A leucine stands near the start of a helix in the target, a carrier domain-containing protein from Nocardiaceae. Beyond it, the helix presents two small alanines among acidic side chains. A 67-residue minibinder lay against this surface, using both strands and a helix.

Target sequence: MSNDRGVIAETITSILSQRPTGAALLMPGAKLSAELGFSSLEFAELSAQLEDVFGHDPYSAGQFPDTVDGIAEYYEQVSAPGASR

Starting binder: SIEISRIYIPAEIPGPPLPPESEIRAVERRLNRIRGSPNVRITISLREIDGRPFYVVEIRRRRRPHQ

Predicted complex (target, then binder):
């Protein structure tokens, strides 16, 4: 839980490294769609990996966070009453 | 028994052209390499729901409480 942002950022960086142009640097506050140009397929990959780690995907509830902090805040909301997993 | 989880991601329409099938398969293979095991298999399909395209990620988990 205390390392959620780190895990999210590492997952995003891993996906960026799969691009033919090589890894882009993930700046604090970078917007995945607007600034990093994440495709819907890259969001699908991200969501699948985060679902493995957190037990929930960040997007199935109709929310679509576009930053590391936004994703982390989503997971904090869904786990706040029972912050053990 | 088999447990199936589904993740729905809106596809990029009217945005950029949809990726080729080979790119979808590459992501699928990568997910199975990272998450896959004899008991977990991941597939990605493109489905139309209410006239809008979605990527549907299916995560099939075989639960085995005993050997």
């Amino acid at each position: 839980m205390s390392n959620d942002r780190g895990v999210i950022a590492e997952t995003i960086t891993s996906i960026l490294s799969q691009r033919p142009t090589g890894a882009a640097l993930l700046m604090p506050g970078a917007k995945l769609s607007a600034e990093l140009g994440f495709s819907s397929l890259e969001f699908a990959e991200l969501s699948a990996q985060l679902e493995d780690v957190f037990g929930h995907d960040p997007y199935s509830a109709g929310q679509f966070p576009d930053t590391v902090d936004g994703i982390a805040e989503y997971y904090e909301q869904v786990s706040a009453p029972g912050a053990s997993r | 028994s088999i447990e199936i989880s589904r993740i729905y991601i809106p596809a990029e329409i009217p945005g950029p052209p949809l990726p080729p099938e080979s790119e979808i398969r590459a992501v699928e293979r990568r997910l199975n390499r990272i998450r896959g095991s004899p008991n977990v298999r991941i597939t990605i399909s493109l489905r139309e729901i209410d006239g809008r395209p979605f990527y549907v990620v299916e995560i099939r988990r075989r639960r085995r409480p005993h050997q």

None of these binders was made or assayed, so all structures and binding outcomes are predictions. Each candidate carried replacements in the incumbent, the best binder up to that point.

## Candidate 1

Y55N/V57T altered the binder's third strand, where Tyr55 rested on target Ser40 and Leu41, and Val57 grazed Ala44 and Ala48. Due to these replacements, the predicted interaction was undermined. Asn55 hydrogen-bonded to Ser40 but left Leu41, Thr57 met Ala44, and the binder shifted. The new bond may not have repaid the lost nonpolar cover.

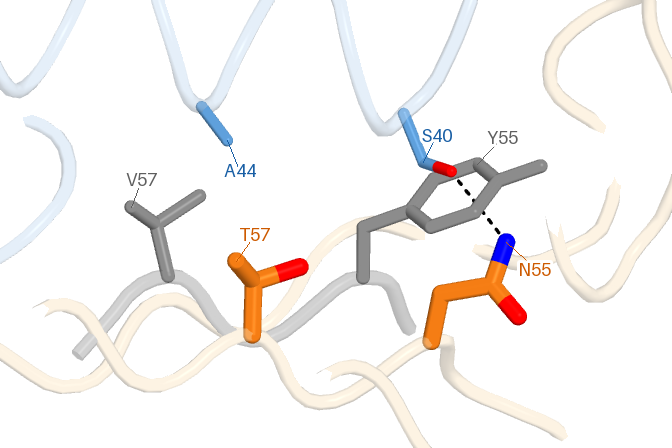
Y55N/V57T near target Ser40 and Ala44, with old side chains gray, new ones orange and target residues blue. Only one of the repeated predictions is pictured each time, with dashes for its possible hydrogen bonds; the text counts only contacts that most of the models share.

## Candidate 2

S5T/P14D/P16R replaced a serine that brushed target Glu51 and two loop prolines without steady contacts. The binder was now predicted to bind more readily, and became the incumbent. Thr5 packed against Glu51, Asp14 skimmed the surface near target Ser33, and Arg16 hydrogen-bonded to the backbone of target Gly37. Binder Ile13 also engaged Ser40. The loop probably benefited from polar groups that proline cannot offer.

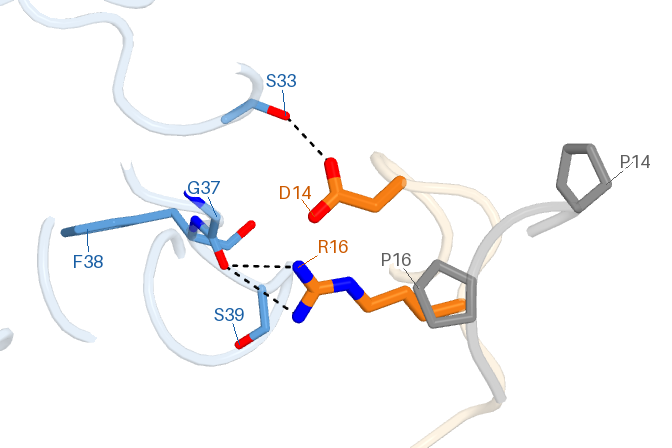
P14D/P16R beside target Ser33, Gly37, Phe38 and Ser39.

## Candidate 3

Y8H/L31V changed Tyr8, in faint contact with target Tyr59, and helical Leu31, which lay on target Glu45, Ala48 and Gln49. This variant was predicted to bind less strongly. His8 only grazed target Phe64, and Val31 retained Glu45 alone. Valine is shorter than leucine and less suited to helices, either of which could have contributed.

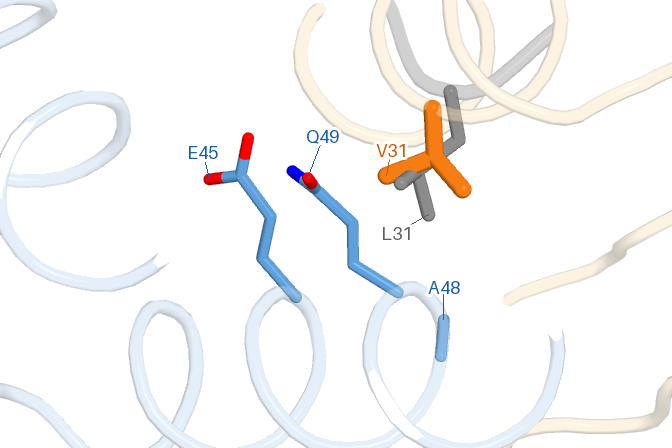
L31V with target Glu45, Ala48 and Gln49.

## Candidate 4

Y8H/R16A/R61K combined the same Tyr8 replacement with changes to two arginines: Arg16, bonded to target Gly37, and Arg61, salt-bridged to target Glu51. Binding-wise, the modelled variant was impaired. His8 remained marginal, and neither Ala16 nor Lys61 held a steady contact. Lysine kept the charge but apparently lacked the reach or geometry for the bridge.

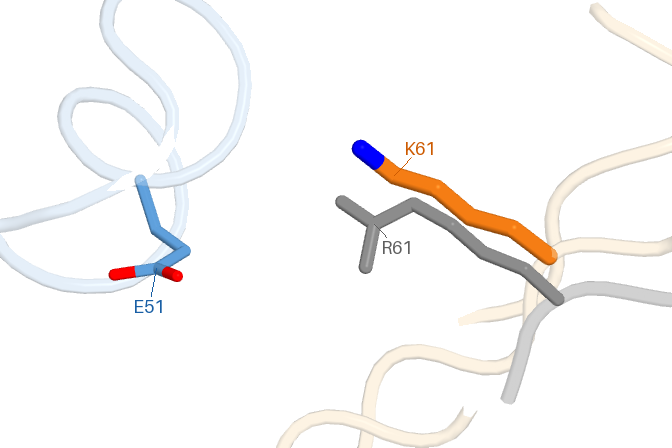
R61K near target Glu51.

## Candidate 5

E23Y/I24L/R61S replaced two helix residues at the fringe of target Leu41, along with the arginine paired to Glu51. The variant's predicted engagement with the target faded sharply. No reliable arrangement of the complex emerged. Serine could not preserve the salt bridge, though the helix changes may also have mattered.

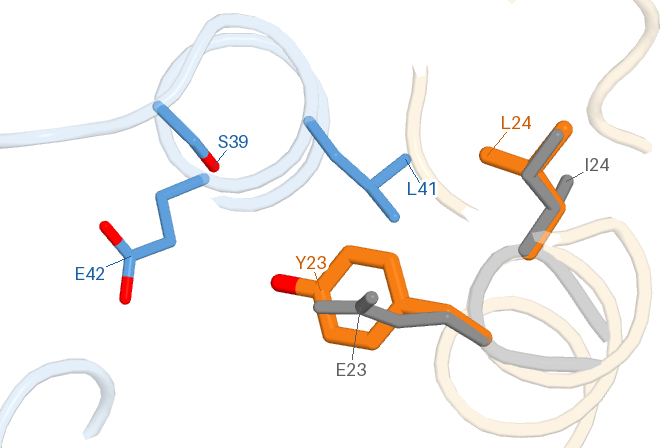
E23Y/I24L overlaid on the earlier pose, near target Ser39, Leu41 and Glu42.

## Candidate 6

D14E/R35A/Y55K involved the lightly engaged Asp14, Tyr55 on target Ser40 and Leu41, and Arg35, which bridged to target Glu51 and Asp52 and bonded to the Ala48 backbone. Due to these replacements, the computed interaction was severely undermined. The binder had no dependable placement. Plausibly, alanine left one patch uncovered while lysine brought charge against the nonpolar Leu41.

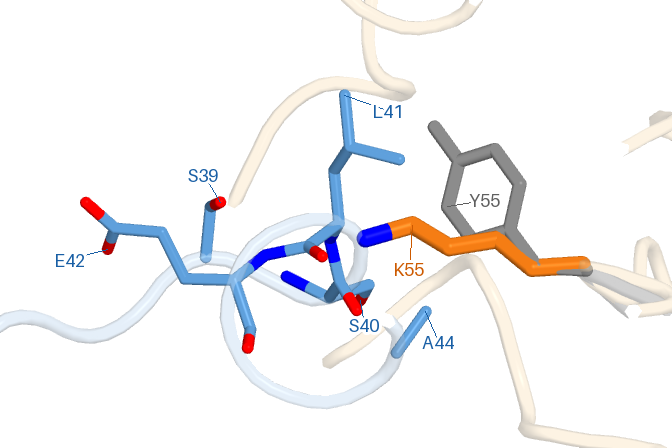
Y55K overlaid on the earlier pose, near target Ser40, Leu41 and Ala44.

## Candidate 7

I24R/Y55F changed Ile24, at the edge of target Leu41, and Tyr55, seated on Ser40 and Leu41. The binder was now expected to bind more readily, and took over as incumbent. Phe55 kept both contacts, suggesting that the hydroxyl was dispensable. Arg24 packed on Leu41, presumably through its hydrocarbon stem. Binder Arg16 now bonded to target Ser33 and the Phe38 backbone, although Pro10 lost its backbone bond to Ser40.

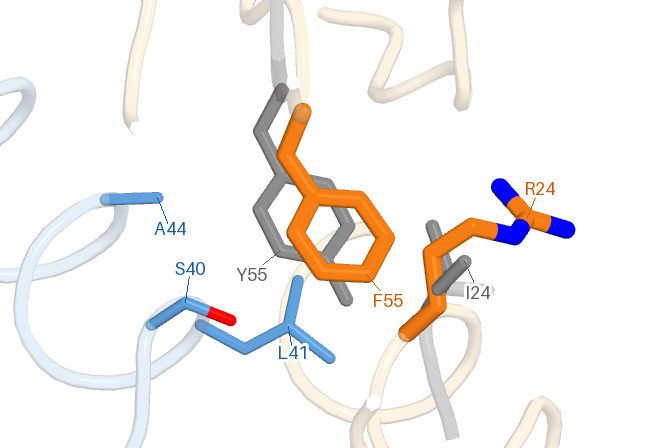
I24R/Y55F around target Ser40, Leu41 and Ala44.

## Candidate 8

T5S/R30Y replaced Thr5, by then only brushing target Glu51, and Arg30, which lay against target Gln18 and paired with Glu45. This variant was predicted to bind far less strongly. Its position on the target was uncertain. Tyrosine cannot form a salt bridge, making position 30 the likelier cause.

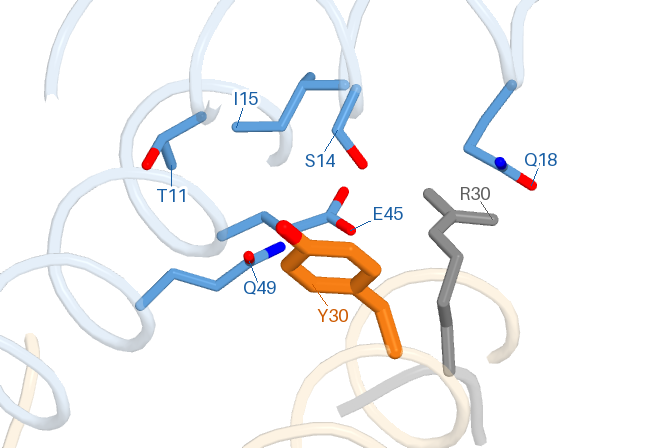
R30Y overlaid on the earlier pose, near target Gln18, Glu45 and Gln49.

## Candidate 9

I9Q/R16A/L31Q altered three well-connected residues. Ile9 sat among target Ser40, Phe43, Ala44 and Tyr59, Arg16 held Ser33 and Phe38, and Leu31 covered Glu45 and Ala48. Binding-wise, the variant was predicted to be greatly impaired. No convincing complex formed in the model. Two hydrophobic contacts turned polar as the arginine's hydrogen bonds were removed, so the causes could not be separated.

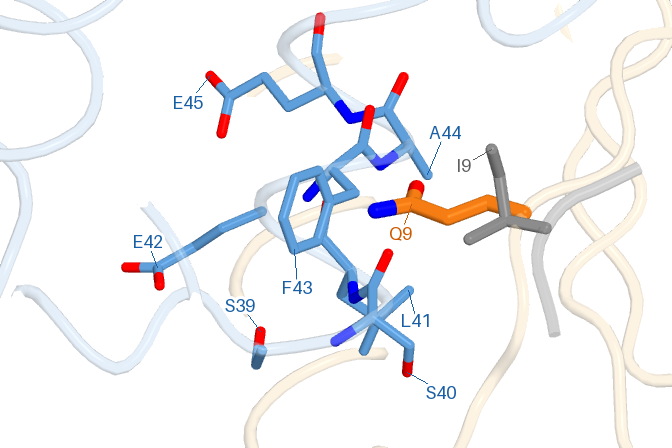
I9Q overlaid on the earlier pose, near target Ser40, Phe43 and Ala44.

## Candidate 10

E23L/L31K changed Leu31, over target Glu45 and Ala48, and Glu23, which bonded to target Ser39 and touched Leu41 while lying near the like-charged Glu42. Modelled engagement with the target faded drastically. The binder found no settled position. Any relief of repulsion was perhaps outweighed by losing the hydrogen bond or placing charge over Ala48.

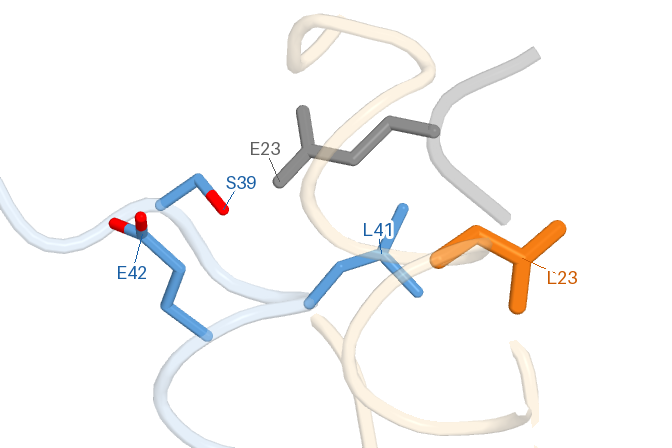
E23L overlaid on the earlier pose, near target Ser39, Leu41 and Glu42.

## Candidate 11

P19T/R35Y replaced the loop proline resting on target Leu41 and the arginine that held Ala48, Glu51 and Asp52. Due to this pair, the predicted interaction was badly undermined. With no trustworthy structure, the reason stayed open: threonine may have loosened the loop, or the rigid tyrosine ring may have fitted poorly.

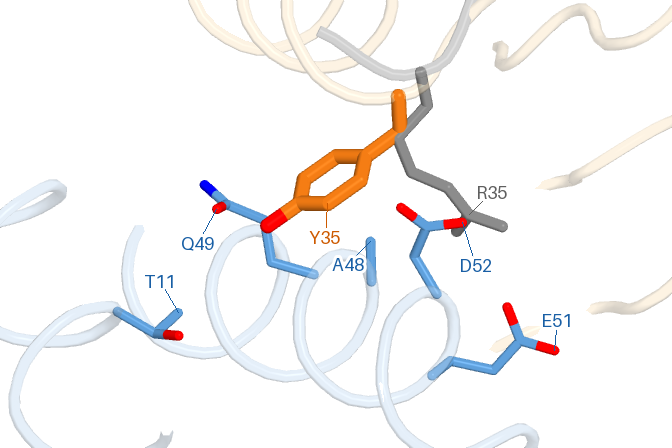
R35Y overlaid on the earlier pose, near target Ala48, Glu51 and Asp52.

## Candidate 12

R16N/L31D/V57N replaced Arg16, bonded to target Ser33 and Phe38, Leu31 on Glu45 and Ala48, and Val57 on Ala44. The binder was now predicted to bind much less readily. It shifted, with Asn16 touching target Ala34, Asn57 remaining on Ala44, and Asp31 making no steady contact. Binder Ala11 also lost its backbone bond to Ser40. The acidic target helix probably repelled the aspartate.

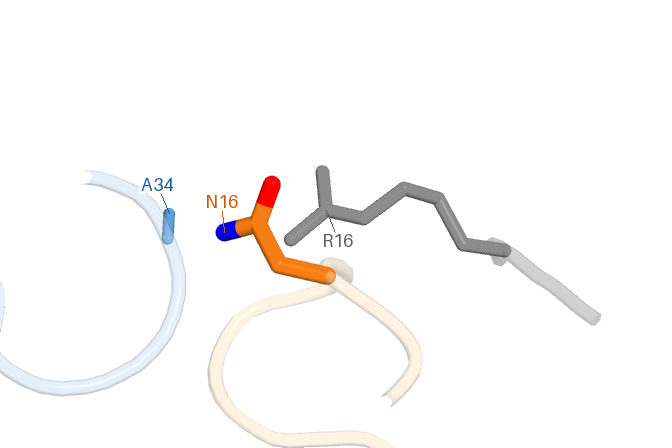
R16N beside target Ala34.

## Candidate 13

A11L/F55L changed two neighbors of target Ser40: Ala11, bonded to it through the backbone, and Phe55, which also covered Leu41. This variant was expected to bind much less strongly. Its placement was unreliable. Leucine may have crowded the loop at position 11 or failed to match the ring's broad face at 55.

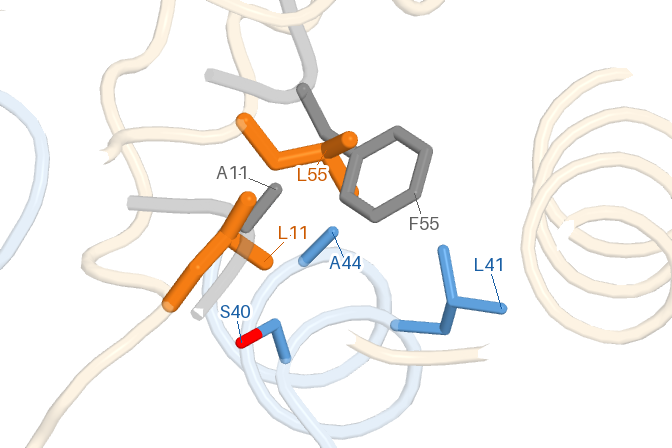
A11L/F55L near target Ser40, Leu41 and Ala44.

## Candidate 14

P19F/E23F put aromatic rings in place of Pro19 and Glu23, both touching target Leu41, the latter also bonded to Ser39. Binding-wise, the computed result was heavily impaired. No firm binding mode appeared. The space around Leu41 may have been too limited for two more rings, and phenylalanine could not keep the hydrogen bond.

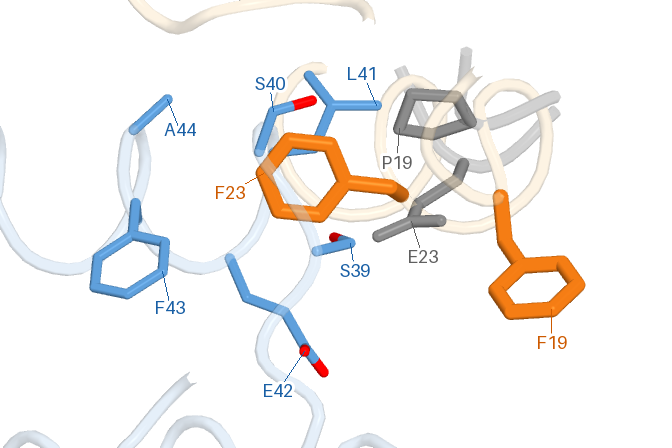
P19F/E23F overlaid on the earlier pose, near target Ser39, Leu41 and Glu42.

## Candidate 15

P10D/I13L replaced Pro10, against target Phe64, and Ile13, against Ser40 and Phe43. The variant's engagement was predicted to fade. Asp10 merely grazed Ser40, Leu13 kept only Phe43, and binder Arg35 lost its bonds to Ala48 and Glu51. Thinner packing around the target's aromatic residues was a plausible cause.

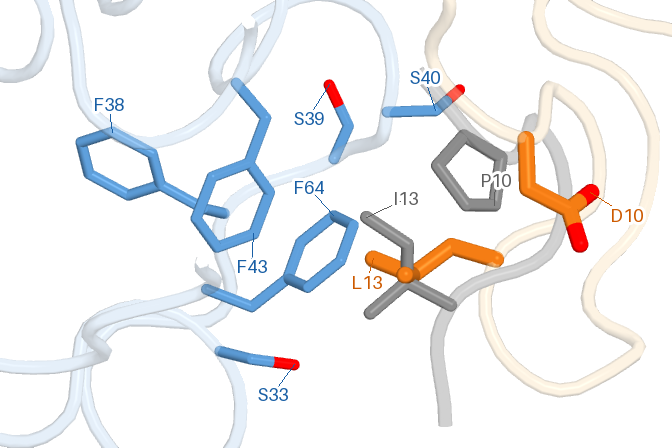
P10D/I13L near target Ser40, Phe43 and Phe64.

## Candidate 16

P19L/L31R changed Pro19 on target Leu41 and Leu31 on Glu45 and Ala48. Due to these replacements, the modelled interaction was deeply undermined. The binder could not be placed with confidence. A positive charge near Glu45 was evidently not enough to offset losing the leucine's fit, the proline's rigidity, or both.

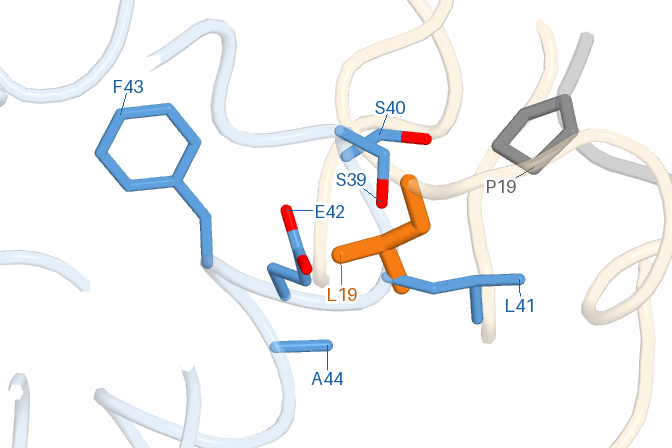
P19L overlaid on the earlier pose, near target Ser40, Leu41 and Glu42.

## Candidate 17

L18P/R35L replaced Leu18, which had no steady target contact, and Arg35, bonded to target Ala48, Glu51 and Asp52. The binder was now predicted to bind more readily, and became the incumbent. Leu35 gave up the salt bridges and packed on Ala48, Gln49 and Asp52, while binder Ile34 gained Gln49 and Ile13 gained Phe64. Pro18 stayed clear of the target but may have stiffened the loop. Leucine possibly filled its site better than the alanine or tyrosine tried earlier, though none was tested alone.

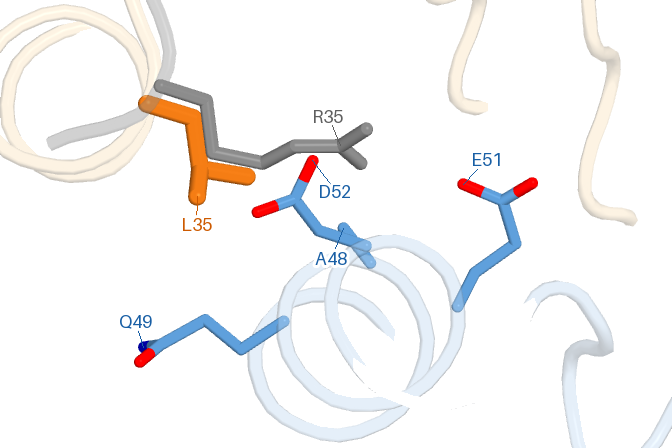
R35L with target Ala48, Gln49, Glu51 and Asp52.

## What the target favored

Candidate 17 was the best overall, carrying S5T/P14D/P16R/L18P/I24R/R35L/Y55F. Its predicted binding was far better than that of the starting design, and its interface was modelled with confidence.

Final binder: SIEITRIYIPAEIDGRPPPPESERRAVERRLNRILGSPNVRITISLREIDGRPFFVVEIRRRRRPHQ

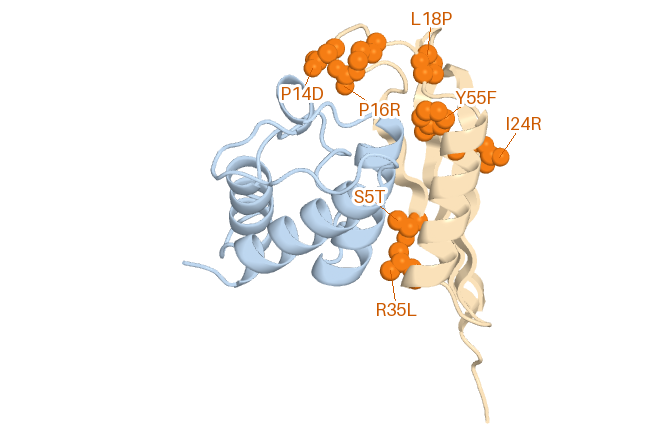
The final complex, with the target pale blue, the binder pale orange and side chains that differ from the start as orange spheres.

Because replacements came in groups, the preferences of single positions remained inferences. The predictions favored nonpolar cover along the target helix. Binder Pro19, Phe55 and the stems of Glu23 and Arg24 surrounded target Leu41. Binder Ile9 and Ile13 met Phe43, Val57 covered Ala44, and Ile7, Leu31 and Leu35 gathered over Ala48.

Polar groups were favored where they had specific partners. Binder Arg30 paired with target Glu45, and Arg61 with Glu51 and Asp52. Binder Asp14 and Arg16 bonded to Ser33, Glu23 to Ser39, and the Ala11 backbone to Ser40.

The predictions argued against polar or shortened side chains at binder position 31, polar ones at 9 and 57, loss of the ring at 55 or the proline at 19, and bulky hydrophobes at 23. They favored keeping arginines 16, 30 and 61, yet at position 35 a well-fitted leucine could serve even beside the target's acidic residues.